# Nanobody interface with a bacterial antitoxin

## The starting design

The target is a bacterial antitoxin, possibly a single domain of it, and the binder is a 123-residue nanobody.

Target sequence: MGYYKTIEGKKYDGELLDHAEKMTSGSGDGRISMADAEKLIKAVKDGDSYTDIEKDSVSYIRKNYKWTDAADEWFRAEVKKWAATK

Starting nanobody: QVQLVETGGGLVQAGGSLRLSCAASGSVSSLNMMGWFRQAPGKEREFVATIRLVFGNTYYADSVKGRFTISRDNGKNMVYLQMHSLKPEDTAIYYCAAAEKPGGGGAENYDYWGQGTQVTVSS

Numbering runs sequentially along each chain, without an antibody scheme. All structures and outcomes here are computed by a structure prediction model, not measured.

The nanobody meets the target through two binding loops. In CDR2, Val54 and Phe55 rest on the target strand around Ile7, Arg52 and Asn57 engage Glu21 on a target helix, and Tyr59 lies against target Ser25. CDR3 follows the target's glycine-rich loop, Ser25 to Arg31, and also touches its Tyr65 and Lys66.

Each candidate is made from, and compared with, the working design, meaning the best so far.

## CDR3 and the target's loops

Once glycine 104 is changed to tyrosine, the binder is predicted to bind far more loosely. Gly104 forms a backbone hydrogen bond with target Thr24, whereas the candidate cannot be placed with confidence. A bulky ring may not fit where the backbones run so close.

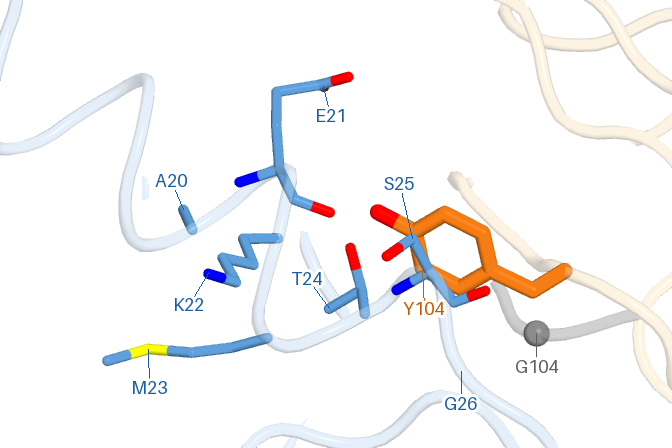
Glycine 104 to tyrosine, laid onto the earlier pose near target Thr24 to Gly26, with the old side chain gray, the new one orange and target residues blue. The close-ups each come from a single predicted structure, whose polar contacts are dashed; the discussion ignores those that don't recur across predictions.

Changing asparagine 109 to tyrosine is expected to leave the binder much less able to bind. Asn109 hydrogen bonds to the target's Gly28 backbone and Lys66, and lies against Asp29. Tyrosine yields no reliable complex, perhaps because it cannot replace a compact amide in this polar spot.

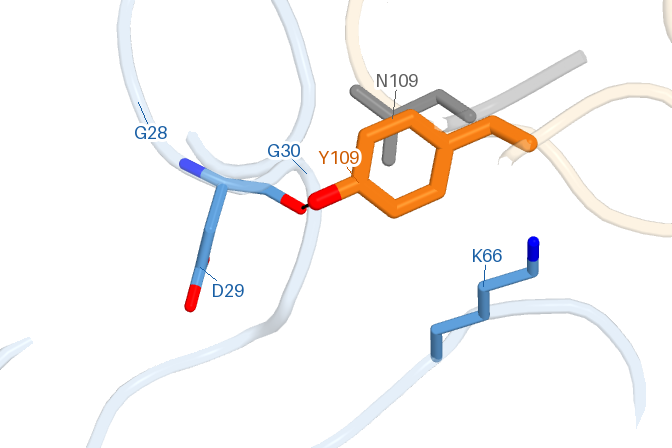
Asparagine 109 to tyrosine, with target Gly28, Asp29, Gly30 and Lys66.

With proline 102 changed to phenylalanine, predicted affinity rises sharply. Proline only rests on target Tyr65, while Phe102 meets both Asn64 and Tyr65 and forms backbone hydrogen bonds with Asn64 and Lys66. The likely gains are a broad nonpolar ring and a backbone NH, which proline lacks. Elsewhere, binder Asn32 bonds to target Asn64, Tyr59 replaces Asn57 as a hydrogen-bond partner of Glu21, and Asn109 loses its bond to Lys66. Phe102 enters the working design.

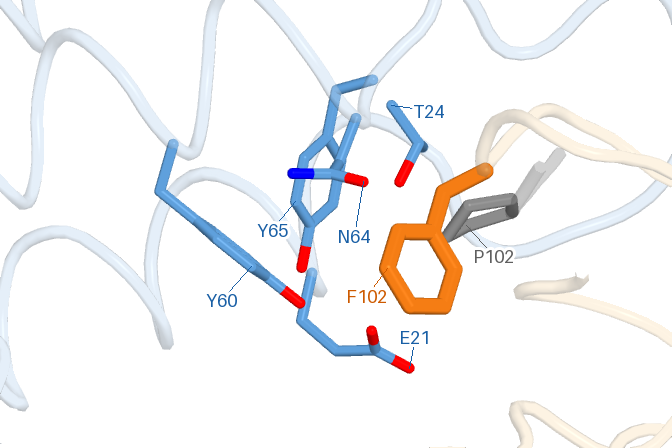
Proline 102 to phenylalanine, with target Tyr60, Asn64 and Tyr65.

If glycine 104 is changed to glutamine, the binder is predicted to bind much worse. In this working design, the Gly104 backbone bonds to target Asp29 and Gly30. The candidate has no dependable pose, suggesting that this arrangement leaves little room for a side chain.

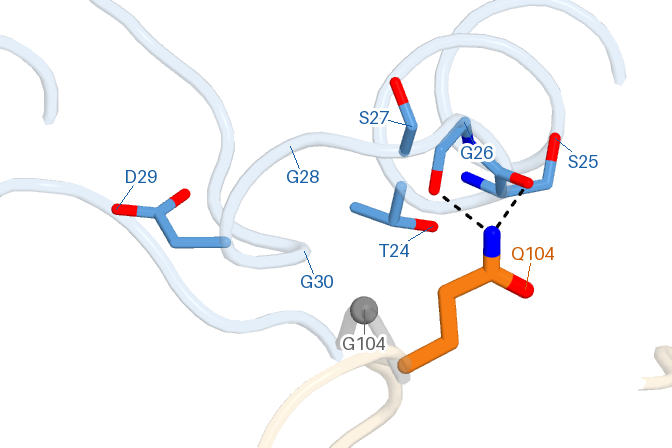
Glycine 104 to glutamine, with target Thr24 through Gly30.

Modelled binding worsens on changing phenylalanine 102 to histidine. His102 keeps the same backbone bonds and the same contact with target Asn64 and Tyr65, so the contacts do not explain the drop. A smaller, more polar ring may be less favorable to bury there.

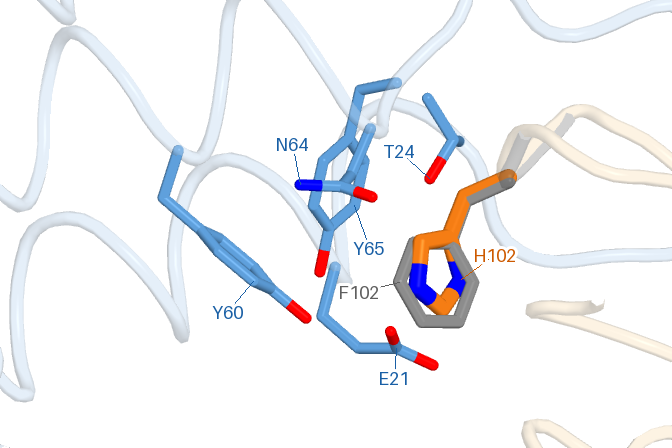
Phenylalanine 102 to histidine, with target Tyr60, Asn64 and Tyr65.

## CDR2 around target Glu21

Per the model, changing arginine 52 to lysine probably leaves recognition of the target intact. Lysine keeps the salt bridge to target Glu21 and the bond to the Thr24 backbone, though it loses the bond to the Thr24 side chain. A long, positive side chain seems sufficient. With no clear gain, Arg52 stays.

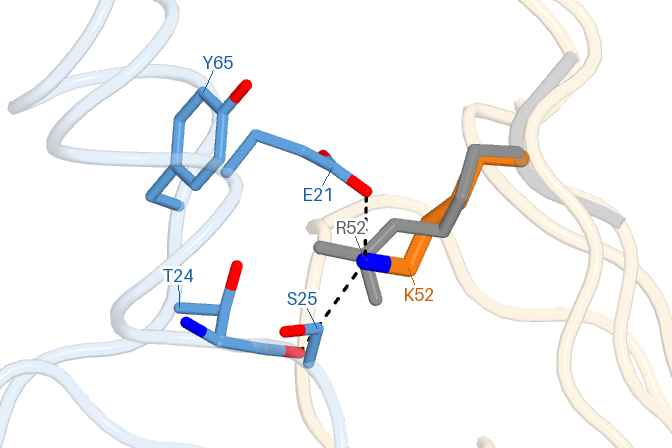
Arginine 52 to lysine, with target Glu21, Thr24 and Ser25.

Once arginine 52 becomes asparagine, the binder is expected to hold the target more loosely. The short, neutral amide hydrogen bonds to target Glu21, but forms no salt bridge and no longer bonds to Thr24. Backbone bonds from binder Gly104 to target Gly30 and from Gly105 to Gly28 also disappear, so the cost may extend into CDR3.

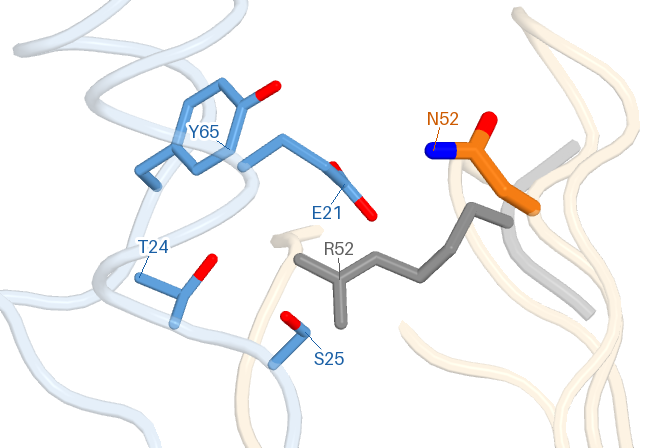
Arginine 52 to asparagine, with target Glu21, Thr24 and Ser25.

Changing tyrosine 59 to tryptophan is predicted to leave the binder less able to bind. Tryptophan covers target Ser25 and adds Gly26, but gives up tyrosine's hydrogen bond to Glu21. Binder Asn57 takes up a bond to Glu21, while Phe55 loses touch with target Lys5. The extra surface apparently does not repay the lost hydroxyl and the rearrangement.

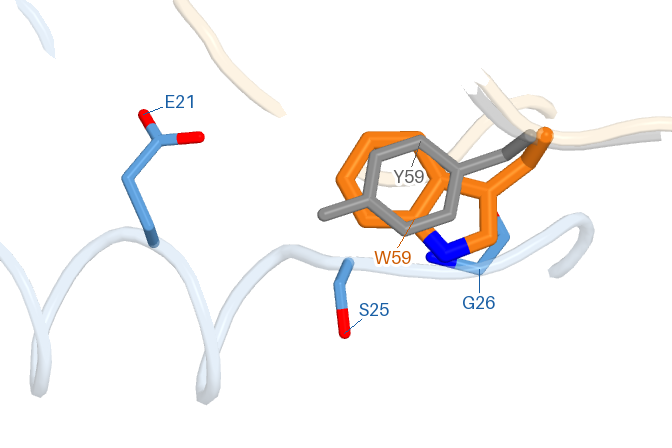
Tyrosine 59 to tryptophan, with target Glu21, Ser25 and Gly26.

With phenylalanine 55 changed to isoleucine, computed affinity falls. The phenyl ring lies against target Lys5, Ile7 and Leu17, whereas isoleucine only grazes Ile7, Glu21 and Tyr65. The shorter, branched side chain probably cannot cover this largely nonpolar patch.

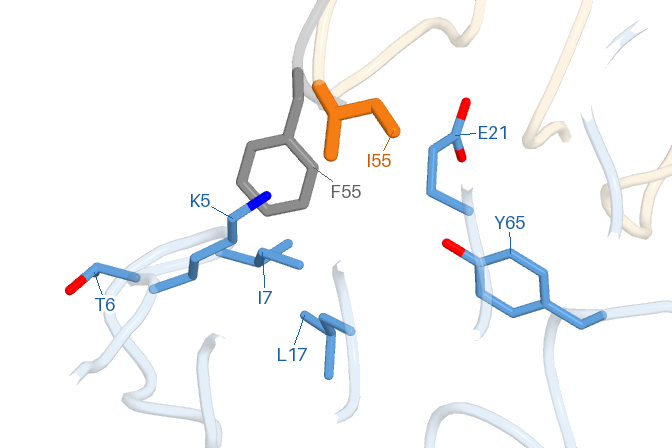
Phenylalanine 55 to isoleucine, with target Lys5, Ile7, Leu17 and Glu21.

## The glycine run in CDR3

If glycine 104 is changed to valine, the binder is expected to bind far worse. Glycine's backbone bonds to target Asp29 and Gly30 give way to an uncertain pose. Valine branches right beside the backbone and may crowd this close approach.

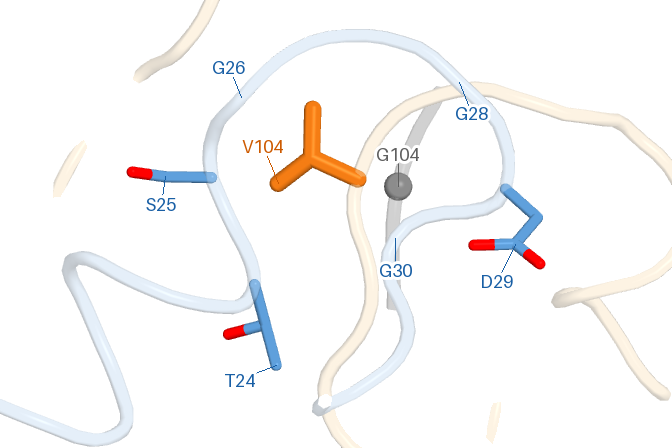
Glycine 104 to valine, with target Thr24, Gly28, Asp29 and Gly30.

Predicted binding worsens greatly on changing glycine 103 to isoleucine. Gly103 only brushes target Thr24, Gly30 and Lys66, yet the model finds no convincing placement for the candidate. Glycine may supply a bend or clearance that isoleucine cannot.

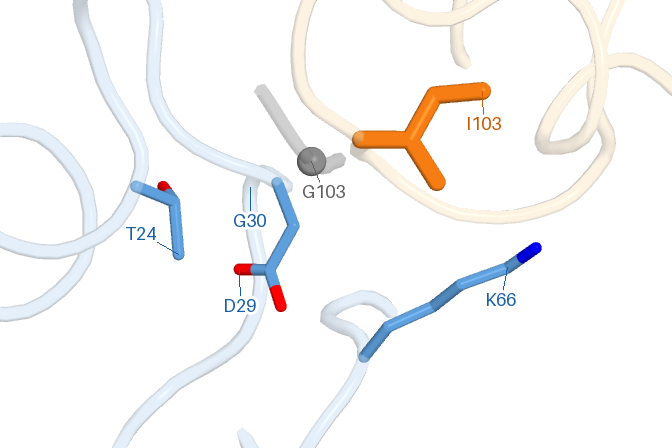
Glycine 103 to isoleucine, with target Thr24, Asp29, Gly30 and Lys66.

Per the model, changing glycine 105 to asparagine probably enhances recognition. Asn105 keeps the backbone bond to target Gly26 and loses the one to Gly28, while binder Arg52 gains contact with target Ser25. These contacts do not clearly explain the gain. Asparagine tolerates many of glycine's backbone shapes and may steady the loop. Asn105 joins Phe102 in the working design.

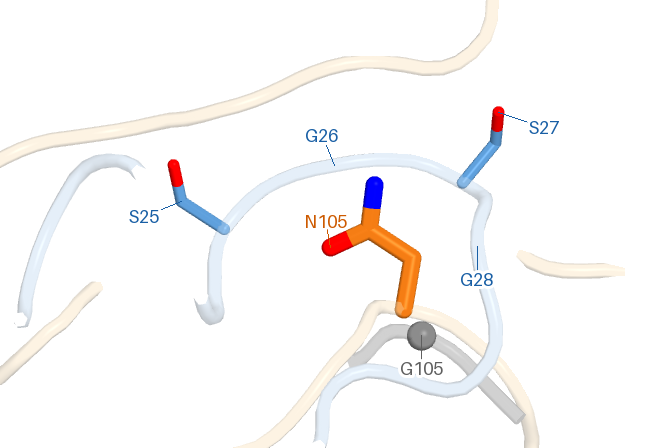
Glycine 105 to asparagine, with target Ser25 through Gly28.

## CDR2 against the target's strand and helix

Once phenylalanine 55 becomes tryptophan, the binder is predicted to bind more loosely. Both rings meet target Lys5, Ile7 and Leu17, so the contacts offer no explanation. Taken with isoleucine, the result suggests a patch best matched by phenylalanine's size and shape.

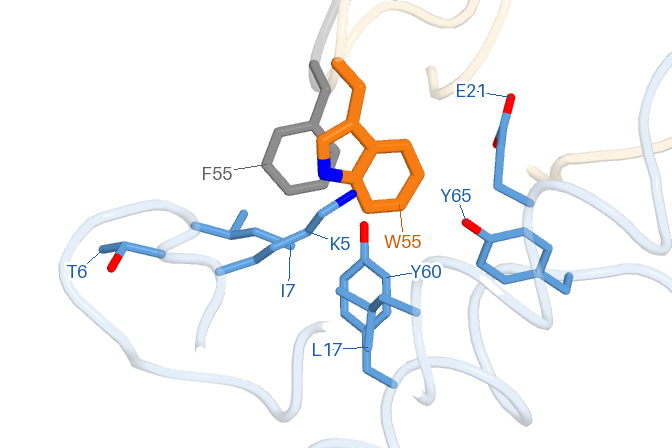
Phenylalanine 55 to tryptophan, with target Lys5, Ile7 and Leu17.

Changing arginine 52 to asparagine, now alongside Asn105, is expected to leave the binder far less able to bind. A hydrogen bond to target Glu21 is all that replaces the salt bridge, the Thr24 bonds and the Ser25 contact. Lost charge and reach are again the likely causes.

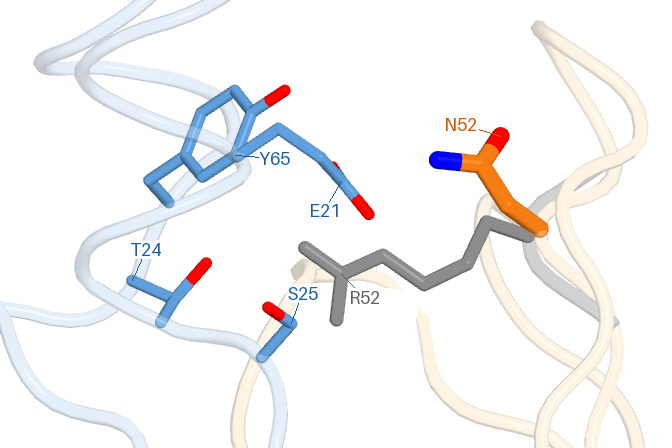
Arginine 52 to asparagine, with target Glu21, Thr24 and Ser25.

With arginine 52 changed to lysine in this same design, predicted affinity stays about where it was. Lysine retains only the salt bridge to target Glu21, which suggests that the charge pair matters more than the bonds to Thr24. Arg52 is kept.

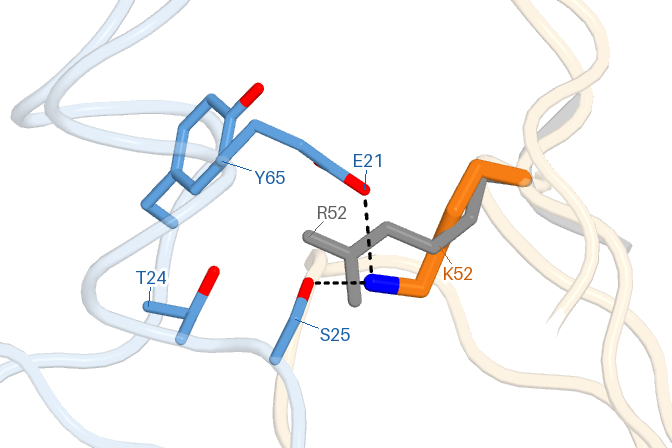
Arginine 52 to lysine, with target Glu21, Thr24 and Ser25.

## CDR3 along target Thr24 to Gly30

If glycine 104 is changed to glutamine with Asn105 present, the binder is predicted to bind better. Here Gly104 has a backbone bond to target Thr24. Gln104 instead lies along Thr24, Gly26, Gly28 and Gly30, and bonds to the Gly30 backbone through both its side chain and its own backbone. The binder's Asn105 side chain also gains bonds to the backbone of target Ser25 and Gly26.

The same change is strongly unfavorable in the model when position 105 is glycine, so Asn105 plausibly arranges the loop to accept it. Gln104 enters the working design.

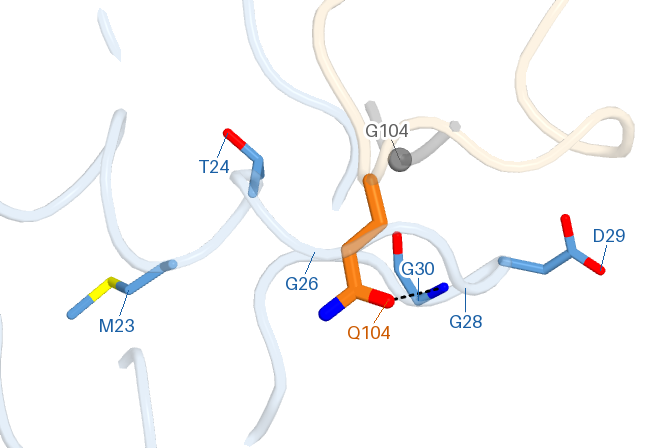
Glycine 104 to glutamine, with target Thr24, Gly26, Gly28 and Gly30.

## What the target wants

The best design overall carries Phe102, Gln104 and Asn105. It has a confidently modelled interface and is predicted to bind far better than the start.

Final nanobody: QVQLVETGGGLVQAGGSLRLSCAASGSVSSLNMMGWFRQAPGKEREFVATIRLVFGNTYYADSVKGRFTISRDNGKNMVYLQMHSLKPEDTAIYYCAAAEKFGQNGAENYDYWGQGTQVTVSS

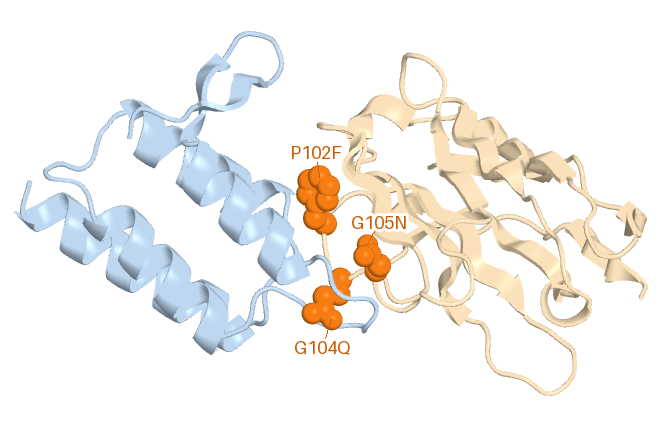
The whole final complex, with the target pale blue, the binder pale orange and the side chains that differ from the start as orange spheres.

In CDR2, the predictions favor a long positive side chain at 52, arginine or lysine, paired with target Glu21. They favor tyrosine at 59, whose hydroxyl can reach the same glutamate, and phenylalanine at 55 over target Lys5, Ile7 and Leu17.

In CDR3, they favor phenylalanine at 102 against target Asn64 and Tyr65, and glycine at 103. Along the exposed backbone of the target's glycine-rich loop they favor amides: asparagine at 105 and 109, and glutamine at 104, which is predicted to help only with Asn105 in place.

The predictions argue against asparagine at 52, isoleucine or tryptophan at 55, tryptophan at 59, proline or histidine at 102, isoleucine at 103 and tyrosine at 109. Tyrosine and valine at 104 also fare poorly, though both are tested only beside Gly105.